The starting design was an antibody Fv set against an MPN domain-containing protein from Leptospirillum, with its heavy chain over a helix and its light chain reaching toward neighbouring loops. All structures and binding effects described here were computed rather than observed.

Target: MANESPQPIFFSMALYQSIVAHARSVHPEECCGLIASDQKGTPVRVIPMTNTLHSPVRYQMDPKEQFSVGKSLRLDGLSLWGIYHSHSISEAYPSVVDVNLAYYPDLFYLITSPVTTPPSLRMFQIKDGKITEVPLIVKEDD

Starting design: VH: QVQLVQSGAEVKKPGASVKVSCKAFGYTFTDHIMHWVRQAPGQGLEWVGWIEPEEGDTRYAQKFQGRVTMTRDTSISTAYMELSRLRSDDTAVYYCARDPFYFPPRLDSWGQGTMVTVSS VL: DIQMTQSPSSVSASVGDRVTIACQASQYIIQKLNWYQQRPGKAPQLLIYAASSLQSGVPSRFSGSGSGTDFTLTINSLQPEDFATYYCQQNNQLRTTFGGGTKLEIK

This is the structural model for those sequences.
């Protein structure tokens, strides 16, 4: 059986750096945020969100910010593409809680972790409790 | 428990206007987009437009641009669609449908429909 | 605007049959496709969103698949209440559009 690995997704260095900077700015709390894509499905914007839990082990995005961002994206002709958060001390891999709260199976779930240098950023699809890692390649800006 | 209740059927002459209302129950009205979709007798679904009820922002299908106005009254959780310069081919059932603001976009609850008949 | 083409326009089937309905977009829409069911005389109801996610309360005999431009709604083991018209809808653009519909009739 040919079990196809997901095709790699390319991230610009600017998008990667935005996520890492956000994680650093609230460390040791978890950060969270959204990633928007254009109409071709290309990720183009990182949108930092407030973690209302202010917790190093859990996150919850501010519902009012989610509403405002959703409206802005539709007006700009952009789509929600992914959700990111940071792990403060563990690797960039979904926890049981992350899987149980992954309510949007068609979004990419990204996790950054400072455990490695430079910080890791890994990407997953989570559907029906199953985690599938999607290769994420960060490209140098030209 | 979510319910959208629309105003009653209308009979209009060509050249008139019609205003259909849609009252929302069971959720926070300003947290969802409201769409209007119509269906001519024996035909398919045709999107008319949407309104974002907190700020009042609208988007209309090109076909209706200039003839349709969507408004709302947040104090009574009610959306409105007004269609002007009516023609016989505007005869249709007009539905309101809500779109949960949290992605992905979808029409997860629909009103019962309002029949608008345009005839001489 | 993105045109949505459904096929077939109608299909006859019996209770217990498996039916597949196709929807094709005129351009790439990723997985931004919804399916609706409309029973005679009733408002449409959401079945599937994001190509393959079942709306709450929808029976598991309904499934959706596809990405890009080609999408499929499958109904396994048809029930009497499934005889209705089915519509796809793209939501990749601000101006969303519907397919022309597929009428599923009892044989």
């Amino acid at each position: 059986m040919a079990n196809e690995s997901p095709q790699p997704i390319f991230f610009s260095m600017a998008l990667y750096q935005s996520i890492v900077a956000h994680a650093r700015s609230v460390h040791p709390e978890e950060c969270c945020g959204l990633i928007a894509s254009d109409q071709k499905g290309t990720p183009v914007r990182v949108i930092p969100m407030t973690n209302t839990l202010h917790s190093p082990v859990r996150y919850q995005m501010d519902p009012k910010e989610q509403f405002s961002v959703g409206k802005s994206l539709r007006l700009d002709g952009l789509s929600l593409w992914g959700i990111y958060h940071s792990h403060s001390i563990s690797e960039a891999y979904p926890s049981v809680v992350d899987v149980n709260l992954a309510y949007y199976p068609d979004l990419f779930y990204l996790i950054t972790s400072p455990v490695t240098t430079p910080p890791s950023l890994r990407m997953f699809q989570i559907k029906d409790g199953k985690i599938t890692e999607v290769p994420l390649i960060v490209k140098e800006d030209d | 428990q979510v319910q959208l209740v629309q105003s009653g059927a209308e009979v209009k002459k060509p050249g008139a206007s019609v205003k259909v209302s849609c009252k929302a129950f069971g959720y926070t009205f300003t947290d969802h987009i409201m769409h209007w979709v119509r269906q001519a007798p024996g035909q398919g679904l045709e999107w008319v437009g949407w309104i974002e009820p907190e700020e009042g922002d609208t988007r209309y299908a090109q076909k209706f641009q200039g003839r349709v106005t969507m408004t709302r009254d947040t104090s009574i959780s009610t959306a409105y669609m007004e269609l002007s310069r009516l023609r016989s081919d505007d005869t249709a059932v007009y539905y309101c449908a809500r779109d949960p603001f949290y992605f992905p976009p979808r029409l997860d609850s629909w009103g019962q429909g309002t029949m608008v008949t345009v005839s001489s | 605007d993105i045109q949505m083409t459904q096929s077939p326009s109608s299909v006859s089937a019996s209770v217990g049959d498996r039916v597949t309905i196709a929807c094709q977009a005129s351009q790439y829409i990723i997985q931004k496709l919804n399916w609706y069911q409309q029973r005679p005389g009733k408002a449409p109801q959401l079945l599937i969103y994001a190509a393959s996610s079942l709306q709450s309360g929808v029976p598991s005999r309904f499934s959706g698949s596809g990405s890009g431009t080609d999408f499929t709604l499958t109904i396994n083991s048809l029930q009497p209440e499934d005889f209705a018209t089915y519509y796809c809808q793209q939501n990749n653009q601000l101006r969303t559009t519907f397919g022309g519909g597929t009428k599923l009739e009892i044989k």

Binder residues carry H: (heavy) or L: (light), and target residues have no prefix. Numbering is sequential along each chain.

On the helix, Arg74 formed a salt bridge with H:Asp99 and lay against H:Ile33, H:Phe103, H:Pro105 and L:Leu94, while Lys71 paired with H:Glu52. The light chain also met Gln39, Gly41, Asp106 and Lys127.

## Candidate 1

H:E54I + H:D99Q replaced two acidic residues: H:Glu54 in CDR-H2, which grazed Phe67, and H:Asp99 in CDR-H3, the partner of Arg74. Predicted binding was greatly reduced, and no reliable pose emerged. Losing the salt bridge was a plausible cause, although the two effects could not be separated.

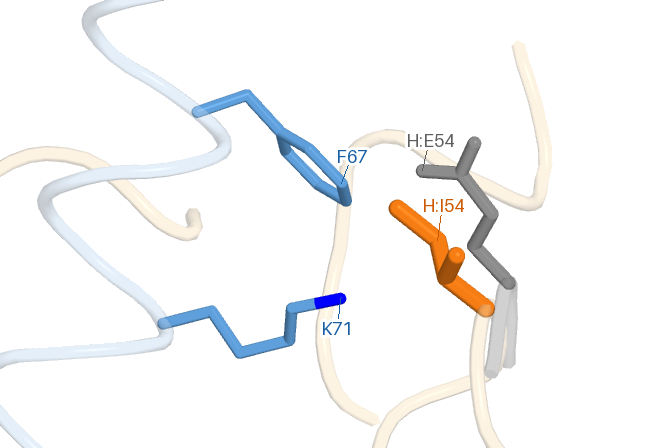
H:E54I overlaid on the earlier pose, with the old side chain gray, the new one orange and target Phe67 and Lys71 blue. In every panel, a dashed line is a polar contact in that particular model; the text follows the consensus of the predictions, so the two can differ.

## Candidate 2

H:R59Y put an aromatic ring in CDR-H2, where arginine had lightly touched Leu75. The candidate was far inferior to the start by the score. It could not be placed confidently, and so faint an original contact did not explain the loss.

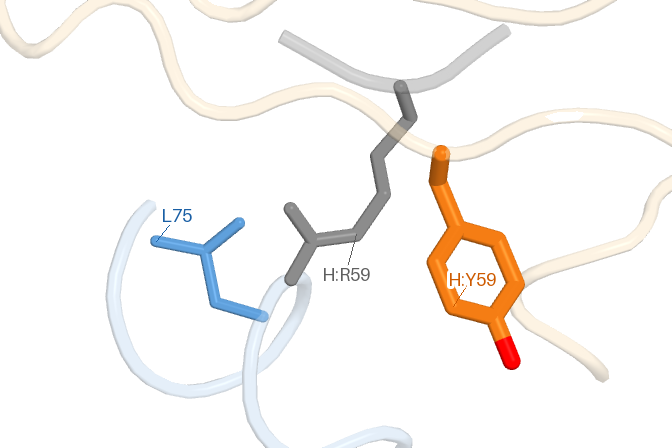
H:R59Y beside target Leu75.

## Candidate 3

L:L94V shortened a CDR-L3 side chain that rested on Arg74 and Gly77. Predicted binding was improved, and this became the running best. Valine only brushed those residues, while the H:Pro100 backbone gained a hydrogen bond to Arg74. The smaller side chain may have let Arg74 settle against CDR-H3.

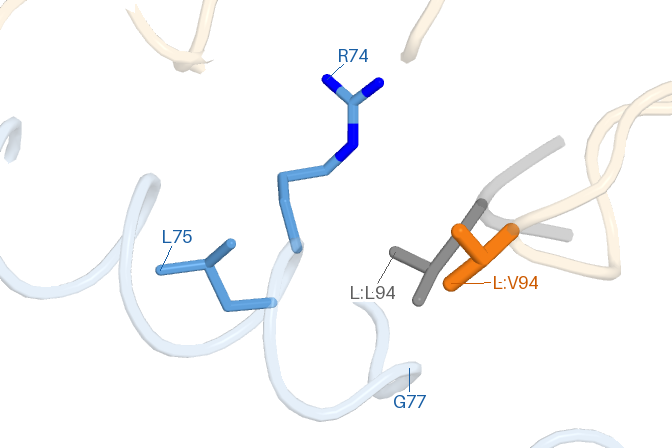
L:L94V with target Arg74, Leu75 and Gly77.

## Candidate 4

H:R59Q replaced the CDR-H2 arginine, which now hydrogen-bonded to the Leu75 backbone. The mutation was predicted to impair binding severely and left the pose uncertain. Since tyrosine had also fared badly, arginine's reach and positive charge probably mattered here.

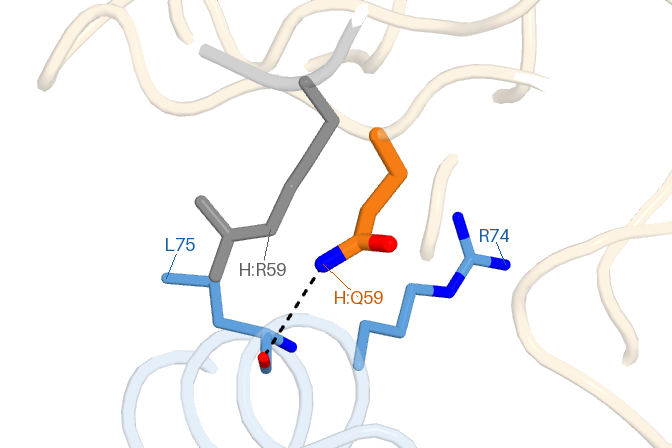
H:R59Q near target Arg74 and Leu75.

## Candidate 5

H:D99G removed the CDR-H3 side chain that formed the salt bridge with Arg74. By the score, the result was far inferior to the running best. No dependable pose was found, but the loss, like that in candidate 1, suggested that Arg74 needed this negative charge. Glycine may also have loosened the loop.

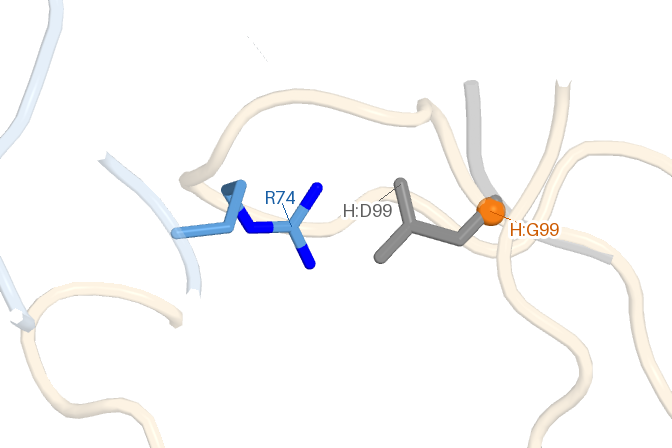
H:D99G overlaid on the earlier pose, with target Arg74.

## Candidate 6

H:P105W exchanged a CDR-H3 proline lying against Arg74 for bulky tryptophan. Predicted binding was reduced. Tryptophan still contacted Arg74, but the pose shifted: the binder gained contacts with Phe67, Tyr104 and Asp106, while L:Asn92 lost its hydrogen bond to the Gln39 backbone. Compact, rigid proline perhaps kept the interface better aligned.

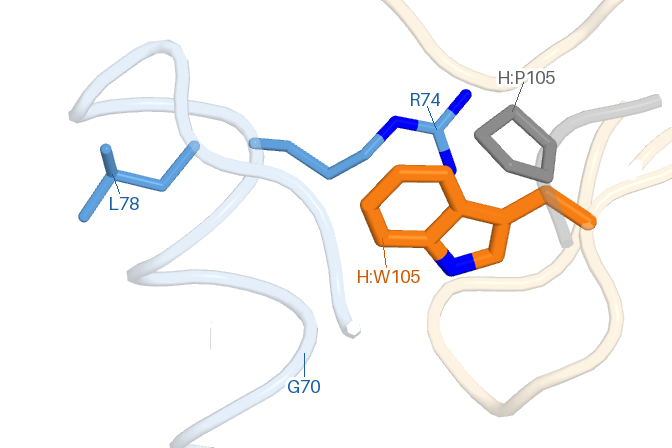
H:P105W with target Gly70, Arg74 and Leu78.

## Candidate 7

L:Q93H altered a CDR-L3 glutamine in marginal contact with Gln39. It was predicted to impair binding strongly. Without a trustworthy pose, the contacts offered no explanation.

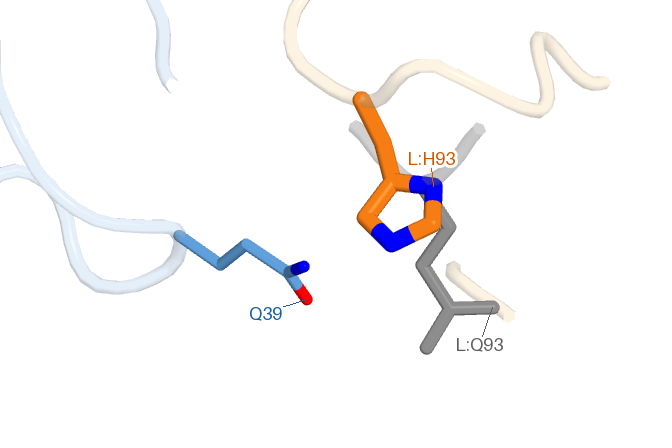
L:Q93H beside target Gln39.

## Candidate 8

H:F101E + L:I30T made two hydrophobic positions more polar. H:Phe101 in CDR-H3 had leaned on Lys71, and L:Ile30 in CDR-L1 on Lys40 and Gly41. Predicted binding was sharply reduced, and the complex could not be modelled with confidence. Lost packing at either site could have been responsible.

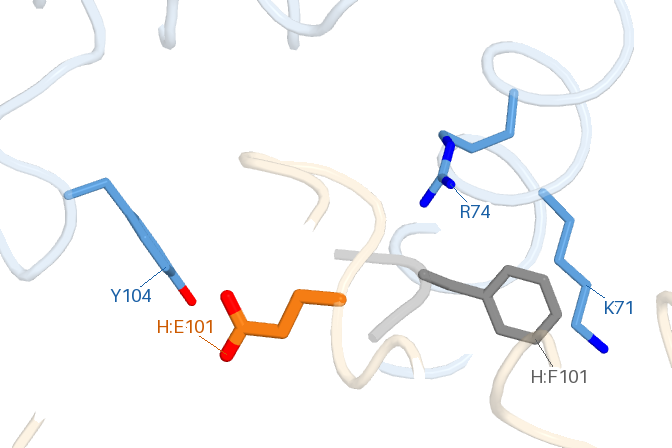
H:F101E overlaid on the earlier pose, with target Lys71, Arg74 and Tyr104.

## Candidate 9

L:I30L swapped the isoleucine against Lys40 and Gly41 for its isomer. This candidate was far inferior by the score and yielded no reliable pose. Size and hydrophobicity hardly changed, so the position of the side-chain branch may have mattered for fitting this target loop.

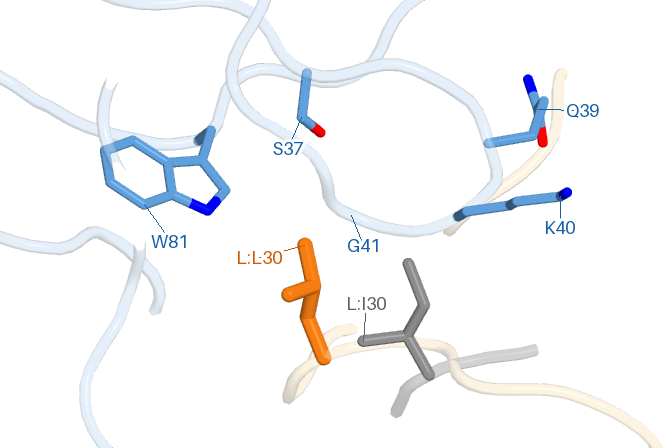
L:I30L with target Ser37, Gln39, Lys40, Gly41 and Trp81.

## Candidate 10

L:N92L put a nonpolar side chain in CDR-L3, where asparagine had hydrogen-bonded to the Gln39 backbone. Predicted binding was greatly improved, and the mutation joined L:L94V in the running best.

Leucine lay along Gln39, Lys40 and Gly41. The pose shifted, bringing H:Glu52 against Leu75, H:Phe101 against Phe67 and H:Phe103 against Tyr104. Broader packing across both chains apparently outweighed the hydrogen bond. Such bonds often yield little net gain, because both partners must first give up bonds to water.

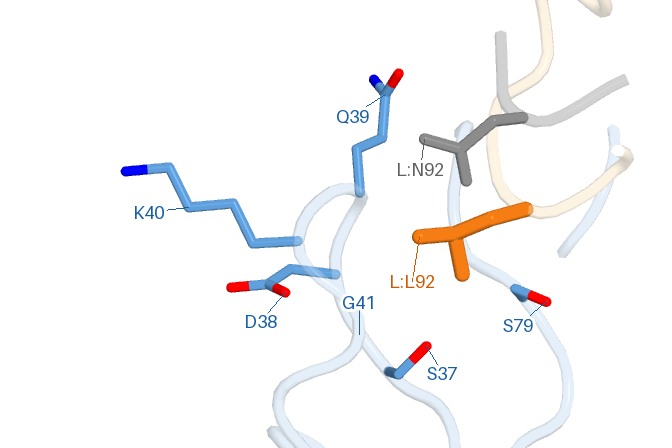
L:N92L with target Ser37 through Gly41 and Ser79.

## Candidate 11

H:I33D introduced a negative charge in CDR-H1, where isoleucine had pressed against Arg74. The result was far inferior to the new running best by the score.

Aspartate formed a salt bridge with Arg74, and contacts appeared elsewhere with Lys71, Ser79 and target Pro105. However, H:Asp31 lost Phe67, and H:Trp50 and H:Glu52 lost Leu75. With Arg74 already paired to H:Asp99, another charge probably could not repay the cost of shedding water and losing packing.

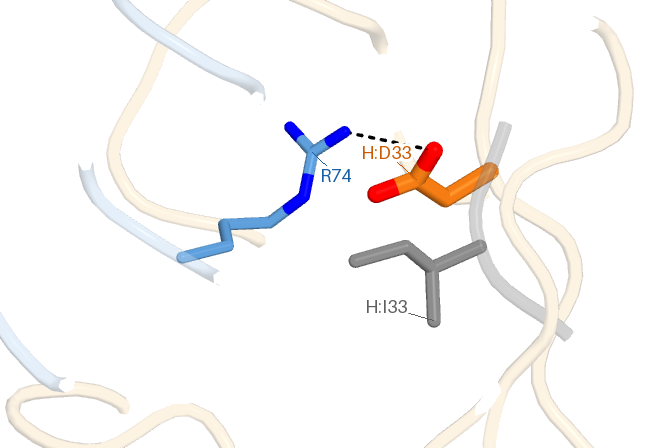
H:I33D beside target Arg74.

## Candidate 12

H:F101D + H:P104R placed opposite charges in CDR-H3, where phenylalanine had contacted Phe67 and Lys71, and proline had contacted Asp106. The pair was superior by the score, and both mutations were carried forward.

H:Asp101 made a backbone hydrogen bond to Arg74, while H:Arg104 lay against Tyr104 and formed a salt bridge with Asp106. H:Tyr102 gained contacts with Gly70, Lys71 and Arg74. In exchange, L:Lys32 lost its salt bridge to Asp106, H:Phe103 left Tyr104 and L:Ile30 left Phe108. The new charge pairing and rearranged helix packing may both have helped, but neither mutation was tested alone.

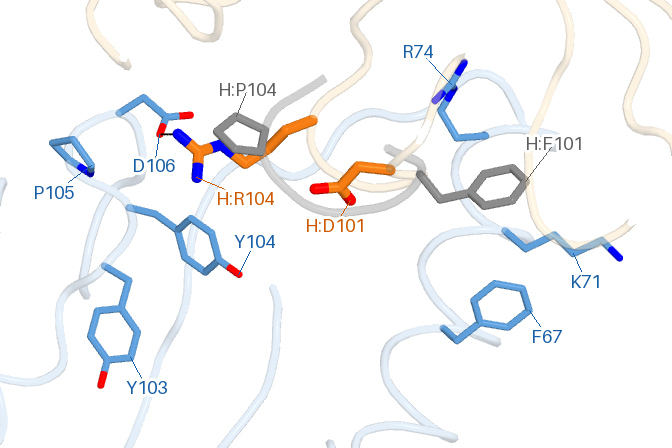
H:F101D + H:P104R with target residues including Phe67, Lys71, Arg74, Tyr104 and Asp106.

## Candidate 13

H:I33E replaced the isoleucine against Arg74 with an acid longer than aspartate. It was predicted to impair binding. Glutamate formed a salt bridge with Arg74, but the backbone hydrogen bonds from H:Asp101 to Arg74 and from L:Val94 to Gln39 disappeared. Both acids had now fallen short despite pairing with Arg74, suggesting that this position suited nonpolar packing.

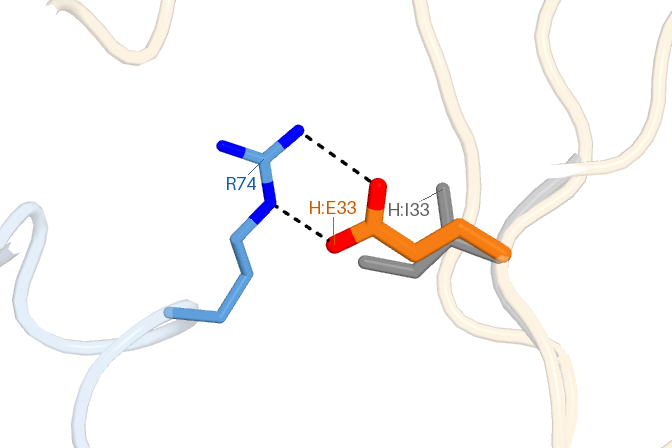
H:I33E beside target Arg74.

## Candidate 14

L:I30Y enlarged the CDR-L1 residue resting on Gly41. Relative to the running best, predicted binding was reduced. Tyrosine contacted Gly41, Trp81 and Phe108 and hydrogen-bonded to Trp81 and the Gly41 backbone, while L:Lys32 reached Ser79. Yet L:Gln27 lost its hydrogen bond to the Gln39 backbone, L:Tyr28 left Gly41 and L:Leu92 left Gln39. The ring seemingly gained its contacts at its neighbours' expense, again pointing to a preference for isoleucine's shape.

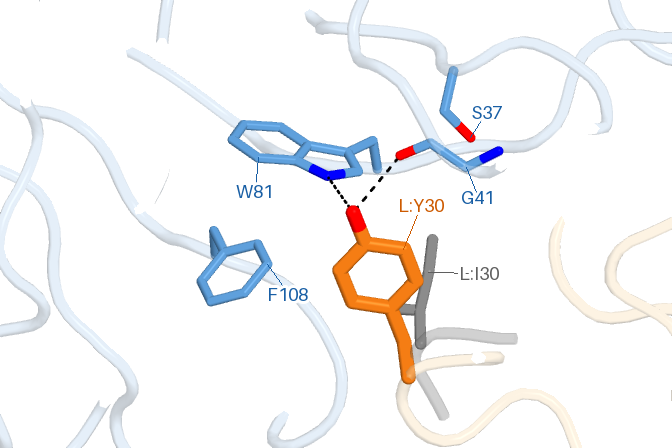
L:I30Y with target Ser37, Gly41, Trp81 and Phe108.

## The final design

The overall best was candidate 12, carrying H:F101D + H:P104R + L:N92L + L:L94V. It was far superior to the start by the score, and its interface was confidently predicted.

Final design: VH: QVQLVQSGAEVKKPGASVKVSCKAFGYTFTDHIMHWVRQAPGQGLEWVGWIEPEEGDTRYAQKFQGRVTMTRDTSISTAYMELSRLRSDDTAVYYCARDPDYFRPRLDSWGQGTMVTVSS VL: DIQMTQSPSSVSASVGDRVTIACQASQYIIQKLNWYQQRPGKAPQLLIYAASSLQSGVPSRFSGSGSGTDFTLTINSLQPEDFATYYCQQNLQVRTTFGGGTKLEIK

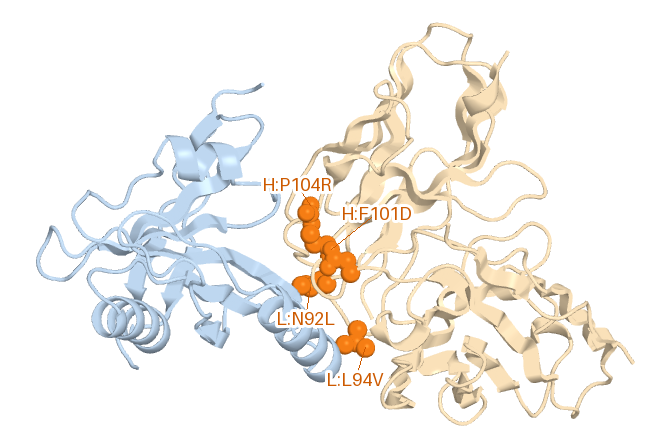
The final complex, with the target pale blue, the binder pale orange and side chains differing from the start as orange spheres.

On this target's helix, the predictions favored surrounding Arg74 with an acid at H:99, nonpolar isoleucine at H:33, compact proline at H:105 and small valine at L:94. They also favored arginine at H:59, reaching the Leu75 backbone. In the final model, aromatic H:Tyr102 and H:Phe103 covered the helix, and H:Glu52 and H:Glu54 paired with Lys71.

Along Gln39 to Gly41, the predictions favored well-fitted aliphatic side chains, leucine at L:92 and isoleucine at L:30, with glutamine kept at L:93. H:Asp101 and H:Arg104 were favored as a pair, engaging Arg74 and Asp106. The changes they argued against were removing the charge at H:59 or H:99, placing an acid at H:33, adding bulk at H:105 and reshaping L:30, even where new contacts formed.